# Designing a minibinder against a bacterial Rieske domain-containing protein

Target sequence: MSVDVGALDDFVVGEPRQLHVADKVLVGVRIDDEVFVLDDRCSHEEFPLSEGTVDLYSCEIECARHGAMFRLRDGEPMSLPATKPVGYYEVAIRDGRVEVFVP

Starting binder sequence: PSIRAIVRAARRLARKLRAGDDRVLPEMAIVYAQWRRALRRLKRAGDPEYDRYTRIYYEIRAVYVAAFLKMRAAQ

Predicted structure:
Amino acid sequence: MSVDVGALDDFVVGEPRQLHVADKVLVGVRIDDEVFVLDDRCSHEEFPLSEGTVDLYSCEIECARHGAMFRLRDGEPMSLPATKPVGYYEVAIRDGRVEVFVP
Amino acid sequence: PSIRAIVRAARRLARKLRAGDDRVLPEMAIVYAQWRRALRRLKRAGDPEYDRYTRIYYEIRAVYVAAFLKMRAAQ
Repeated sequence: MSVDVGALDDFVVGEPRQLHVADKVLVGVRIDDEVFVLDDRCSHEEFPLSEGTVDLYSCEIECARHGAMFRLRDGEPMSLPATKPVGYYEVAIRDGRVEVFVP
Repeated sequence: PSIRAIVRAARRLARKLRAGDDRVLPEMAIVYAQWRRALRRLKRAGDPEYDRYTRIYYEIRAVYVAAFLKMRAAQ
């Protein structure tokens, strides 16, 4: 199913935004006209990724706790201490609205 | 530490990693986090060296990322 999580224009490029979708807590990150959505929990210590820093060049998000990096496109860890991916979610942008697909 | 000291440490660790010493991966991750913080300071200060050290960061980090992904695939 898909859930509307807001207008694309409300997403500030490079600023992570916490999203509450059904009973999940997710993080959305806008780069250009795309939005990437991951679980808002670092796989290392479950610290909120929405409190972290986005690297626009590499398309990664850094966990604020220990600096673990995750690829925004698929949640894969890109640096220690993370060794496991975080969940990622398909996104569609329709009529200027951001829709997140959750199982 | 200074950005120059961070870069020297990262280059030393990258040489060890290229020689096959994967034990340096945790220390390299720490050094790259220090480097990202130093880059943020340079950017806030308008330091003219920001672009140069940003380019070097991505060049050297590519060595780490390749080795990290290889290590994960071997697990």

Every structure here is a computed model, and every verdict on binding is a prediction drawn from such a model, with nothing measured.

## The target's P77 loop and acidic strands

What does F68V/L69I/R72M do in the binder's third helix?

Result: The predicted effect is negative. F68 lies against the target's loop from P77 to L80, which the smaller valine only grazes. I69 still meets target M78. M72 keeps nonpolar contact but gives up arginine's salt bridge to target E76 and hydrogen bond to the T83 backbone. The losses at 68 and 72 could both contribute.

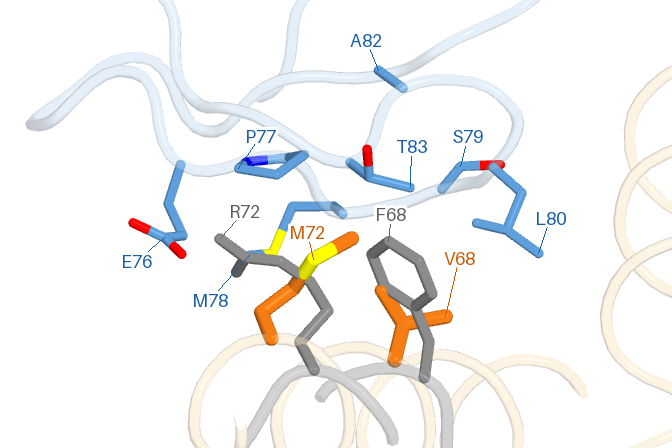
R72M and F68V beside target E76 to L80 and T83, with old side chains gray, new ones orange and target residues blue. The close-ups each come from a single predicted structure, whose polar contacts are dashed; the text goes by what most predictions agree on, which may be fewer bonds.

How does R36D, in helix 2, compare with the parent?

Result: It comes out far behind in the prediction, with no reliable binding pose. R36 rests on target E62 and M69, forms a salt bridge with E62 and hydrogen-bonds to the G67 backbone. Aspartate is short and negative, so it probably both forfeits these contacts and repels E62.

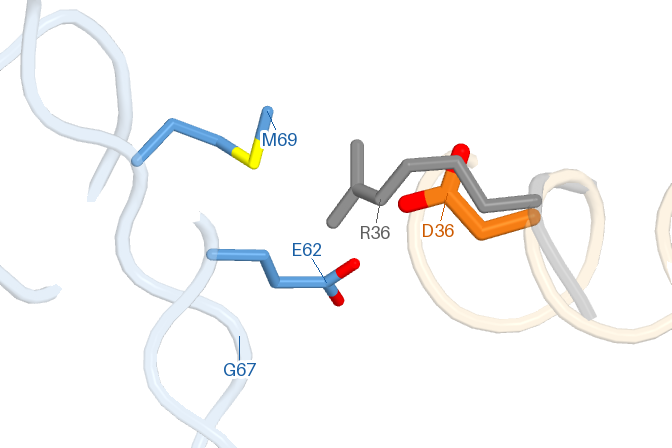
R36D, laid onto the parent's pose, near target E62, G67 and M69.

What happens with A38L/Y58R/M71E?

Result: The modelled interaction gets much weaker, and the binder's placement becomes uncertain. Of the three parent residues, only Y58 in helix 3 steadily touches the target, hydrogen-bonding to D55 and lying against D55 and Y57. Losing that ring may matter, though the other mutations could disturb the binder itself.

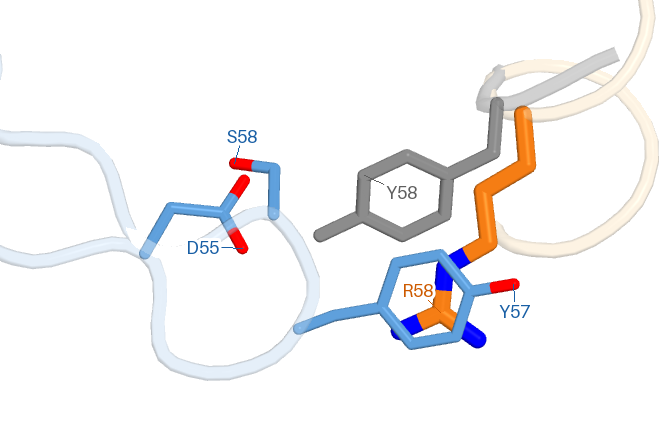
Y58R, superimposed on the parent's pose, with target D55, Y57 and S58.

What is the effect of R36I/R61K/F68R?

Result: This mutant is far inferior by the score and yields no trustworthy pose. It alters three contact sites together: R36 at target E62, R61 at its salt bridge with target E60, and F68 on the P77 loop. Lysine keeps its site's charge, making the other two mutations likelier culprits, but none is isolated.

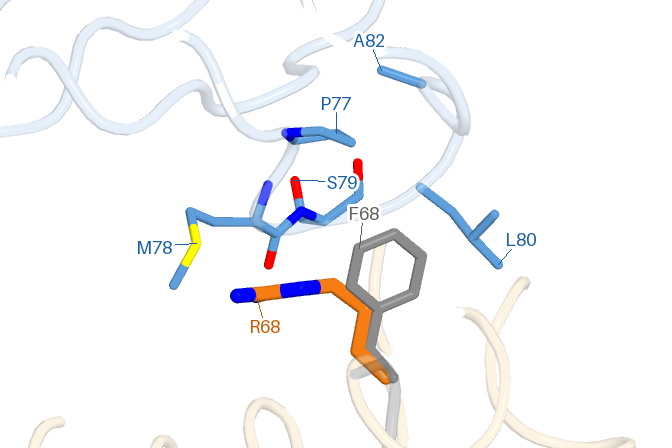
F68R, placed on the parent's pose, beside target P77 to L80 and A82.

## The target's H66 and S79 loops

How does A33V fare in helix 2?

Result: It is predicted to be helpful and becomes the parent. Alanine only brushes target E62, while valine also reaches H66 and G67. The contacts remain light, but the added nonpolar bulk probably fills spare room.

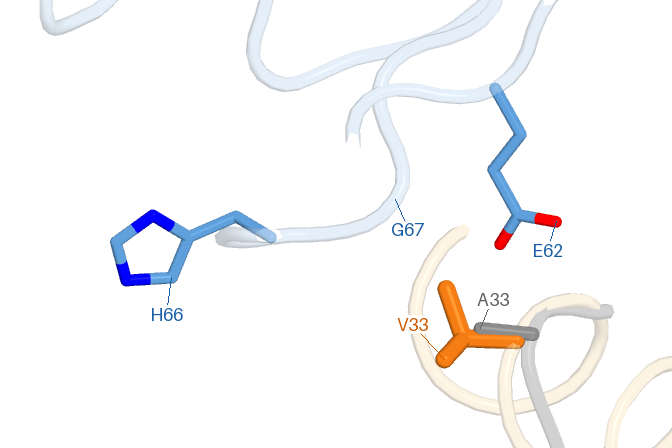
A33V next to target E62, H66 and G67.

What follows from R61G/F68W/L69M in helix 3?

Result: The predicted effect is strongly negative. W68 covers the same target loop as phenylalanine and adds a hydrogen bond to the P77 backbone, and M69 still meets target M78. However, G61 loses the salt bridge to target E60, and the binder's Y64 loses its contacts with target S79 and L80. Glycine may loosen the helix, or the larger ring may displace Y64.

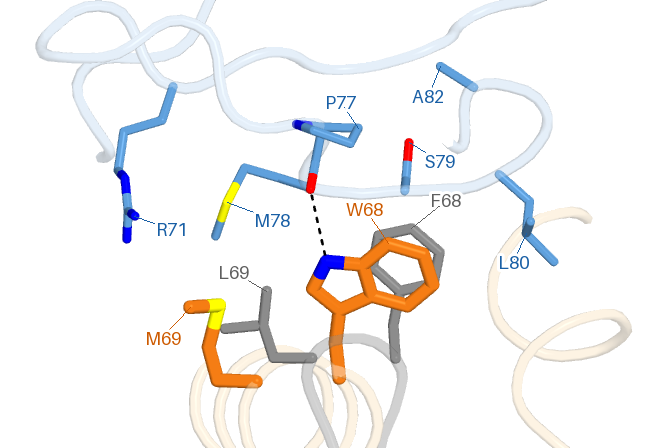
F68W and L69M with target R71, P77 to L80 and A82.

Where does V33F/R72Q stand against the parent?

Result: It comes out ahead in the prediction, and both mutations carry forward. F33 sits firmly against target E62, H66 and G67, which valine only skimmed. Q72 hydrogen-bonds to the target's T83 backbone as arginine did, but loses the E76 salt bridge and P77 contact. The fuller packing at 33 plausibly outweighs those losses, though the mutations are not tested separately.

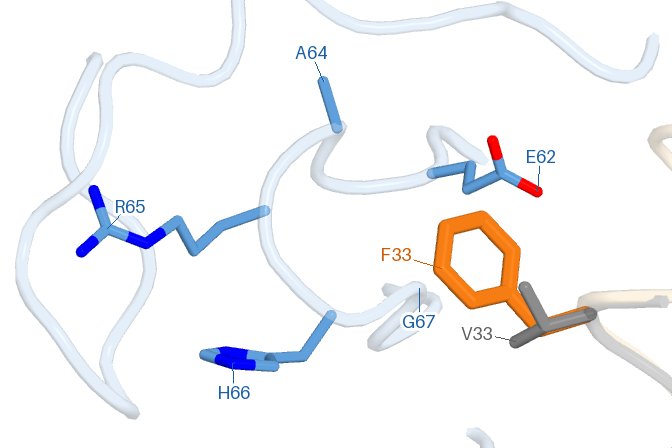
V33F beside target E62 and the loop from A64 to G67.

What does R40Y/F68R do?

Result: The modelled interaction gets far weaker, with no dependable pose. R40, in helix 2, touches target T53 and forms a salt bridge with E62, which neutral tyrosine cannot do. Arginine at 68 replaces a ring with a charge at a largely nonpolar loop. Either could be responsible.

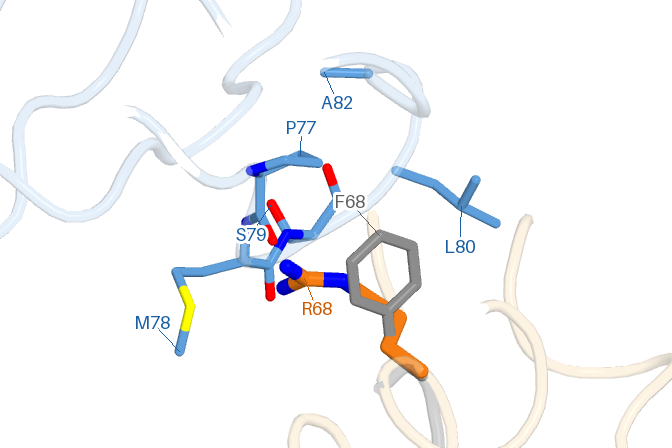
F68R, overlaid on the parent's pose, near target P77 to L80 and A82.

How does W35H/A66P/Q72R compare?

Result: It is superior by the score and becomes the new parent. R72 recovers the salt bridge to target E76 and the P77 contact, keeping the T83 hydrogen bond. Elsewhere, the binder's Y32 now rests on target S79, and its Y64 gains a hydrogen bond to that serine. Binder positions 35 and 66 make no steady target contact before or after. They might adjust the helices, especially as proline tends to bend one, so arginine cannot take sole credit.

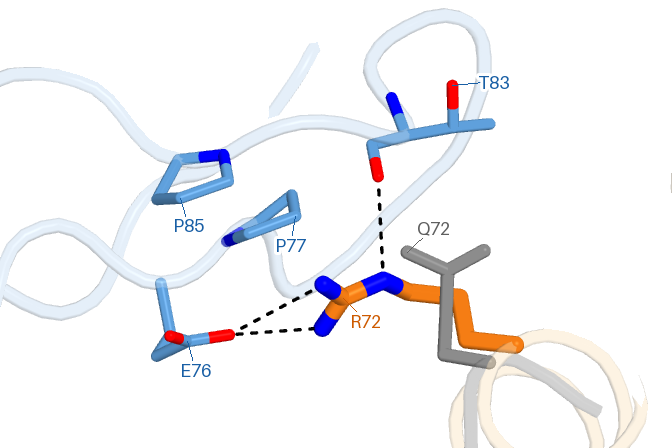
Q72R with target E76, P77, T83 and P85.

## The target's D55 to E62 stretch and the S79 edge

What happens with Y58R/V65R in helix 3?

Result: The pair is predicted to be harmful. R58 touches target Y57 but loses tyrosine's contacts with D55. Where valine barely reached target M78, R65 lies against it, hydrogen-bonds to its backbone and forms a salt bridge with E60. The binder's R61 switches from target E60 to D55 and Y57, its M71 gains target L80, and its L69 leaves target M78. The new contacts apparently do not repay those displaced.

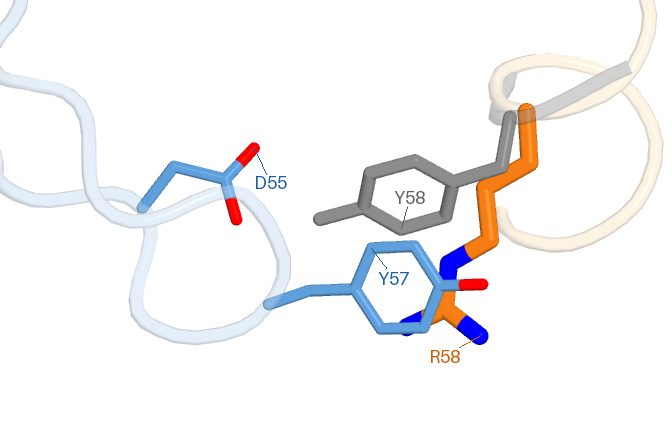
Y58R next to target D55 and Y57.

What is the effect of A29Y/R36H/R40S in helix 2?

Result: The mutant falls far behind in the prediction, and its pose is unreliable. Both arginines that pair with target E62 give way to shorter, largely uncharged residues. Tyrosine may also be too bulky where A29 fits against target L80.

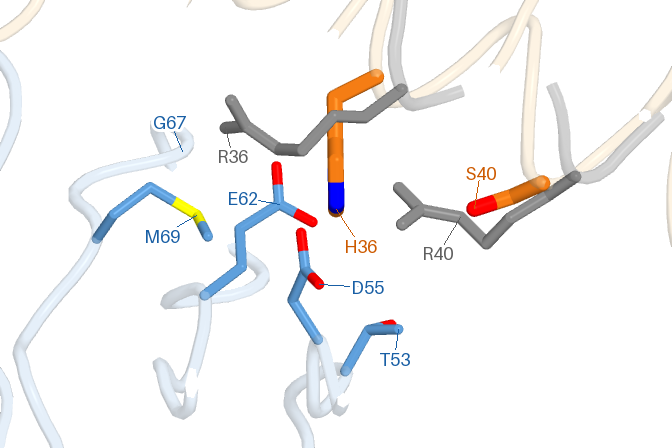
R36H and R40S with target T53, D55, E62, G67 and M69.

How does L25N/Y32W fare in the same helix?

Result: The modelled interaction gets weaker. N25 grazes target L80 as leucine did, and W32 rests on target S79 as tyrosine did. The binder's V24 gains contact with L80, while its Y64 loses the hydrogen bond to S79. That loss may contribute, but such small shifts explain little.

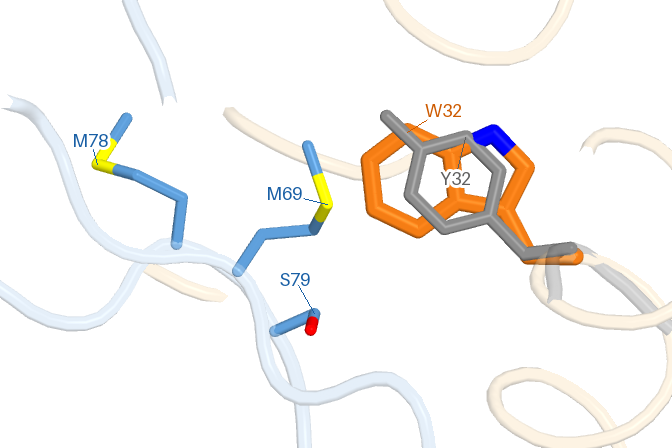
Y32W beside target M69, M78 and S79.

What does R61D do in helix 3?

Result: Its predicted effect is large and negative. The salt bridge with target E60 gives way to two negative charges close together, and the binder's Y64 loses its hydrogen bond to target S79. As a lone mutation, it points clearly to a poor charge match.

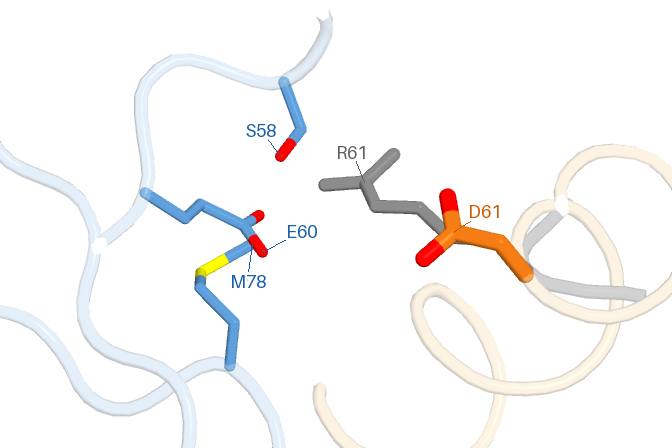
R61D near target S58, E60 and M78.

Where does P26N/R40K/Y64L stand?

Result: It is inferior by the score. K40 preserves the salt bridge to target E62 and adds a hydrogen bond to T53. N26, however, only brushes target L80, which proline sat against. L64 loses tyrosine's packing and hydrogen bonds at target S79 and L80, and the binder's L69 leaves target M78. A looser hold on this loop is the likely cost.

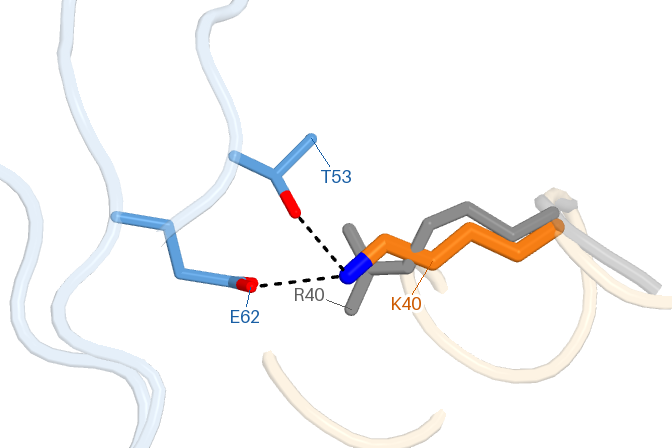
R40K with target T53 and E62.

What follows from R40N/R61H/Y64T?

Result: The combination is predicted to be very harmful. H61 touches target S58 and hydrogen-bonds to E60, but the salt bridge is gone. The shorter N40 and T64 make no steady target contact. The binder's V65 gains target M78, while its F33 loses target E62. Weakening both the acidic strands' partners and the loop contact probably adds up.

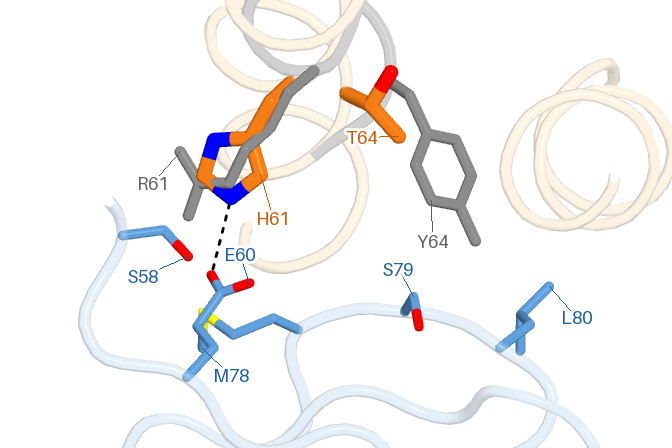
R61H and Y64T beside target S58, E60 and M78 to L80.

## The target's E62 and E76 patches

How does L25N/R36E compare with the parent?

Result: It trails far behind in the prediction, with no credible pose. L25 has only a glancing contact with target L80, whereas R36 pairs with target E62. Charge reversal is the likelier cause, since R36D alone has a similar effect.

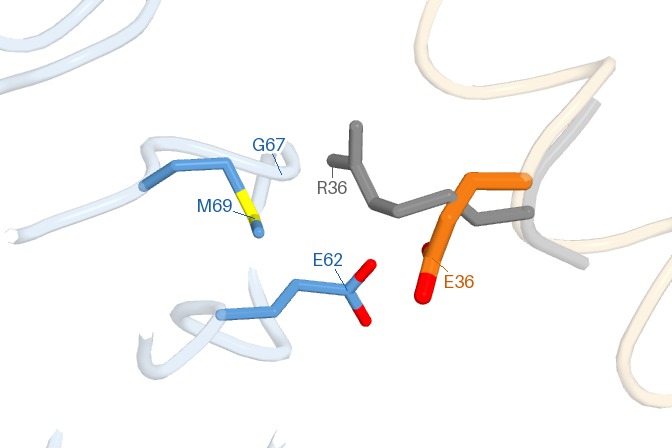
R36E, laid over the parent's pose, with target E62, G67 and M69.

What happens with R72F in helix 3?

Result: The predicted effect is negative. The ring rests on target T83 but cannot form arginine's salt bridge to E76 or hydrogen bond to the T83 backbone, and it loses P77 too. This site appears to value polar reach over nonpolar bulk.

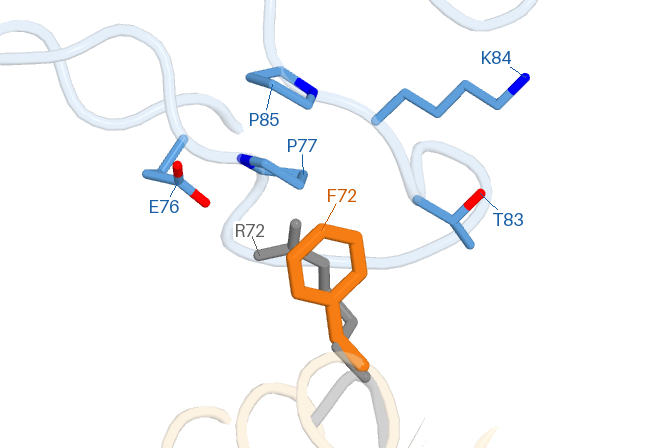
R72F beside target E76, P77 and T83 to P85.

What is the effect of L25V/F33S/R36Y?

Result: The modelled interaction gets much weaker, and no pose can be trusted. The mutant removes F33's ring from target E62, H66 and G67, along with R36's charge beside E62. These neighbouring losses probably matter more than changing L25, which hardly meets the target.

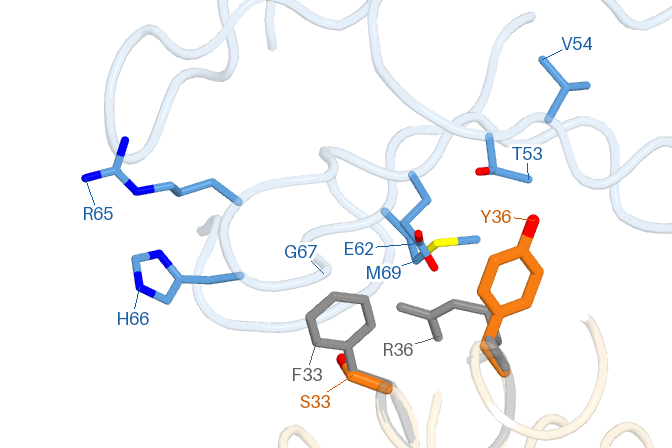
R36Y and F33S, set onto the parent's pose, with target T53, E62, R65 to G67 and M69.

How does Y32L/F33A fare?

Result: It comes out behind in the prediction. L32 loses tyrosine's contact with target S79, and A33 merely brushes target E62, leaving H66 and G67. The binder's Y64 also loses its hydrogen bond to S79. This fits the benefit of bulk at 33, though position 32 may share the blame.

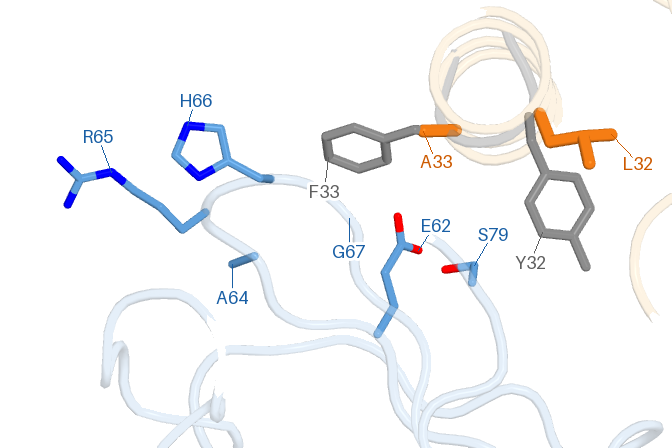
F33A and Y32L near target E62, A64 to G67 and S79.

## The whole interface

The best design carries A33F/W35H/A66P, with R72 restored. It is far superior to the start by the score, and its interface is predicted with confidence.

Its sequence: PSIRAIVRAARRLARKLRAGDDRVLPEMAIVYFQHRRALRRLKRAGDPEYDRYTRIYYEIRAVYVPAFLKMRAAQ

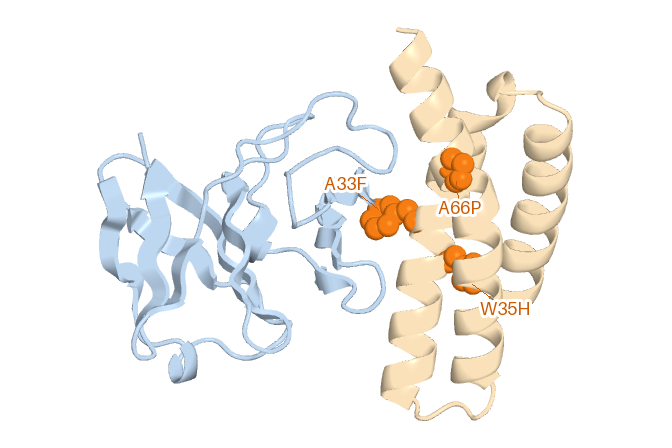
The final complex, with the target pale blue, the binder pale orange and side chains that differ from the start as orange spheres.

The predictions favor long, positive side chains facing the target's acids: binder R36 and R40 at E62, R61 at E60, and R72 at E76. Single mutations support this at 36, 61 and 72. Lysine preserves the salt bridge at 40, though only in a mutant that scores lower overall.

They also favor nonpolar bulk at binder position 33, against target E62, H66 and G67. Along the target's P77 to L80 loop, the preferred design uses aromatic Y32, Y64 and F68, with compact P26 and A29 at L80 and L69 at M78. Its Y58 supplies a ring and a hydrogen bond at target D55 and Y57. Evidence for these loop contacts and Y58 comes only from combined mutations.

Above all, the predictions argue against acidic residues at binder positions 36 and 61. They also discourage shrinking the aromatic contacts, or adding new contacts that displace established ones.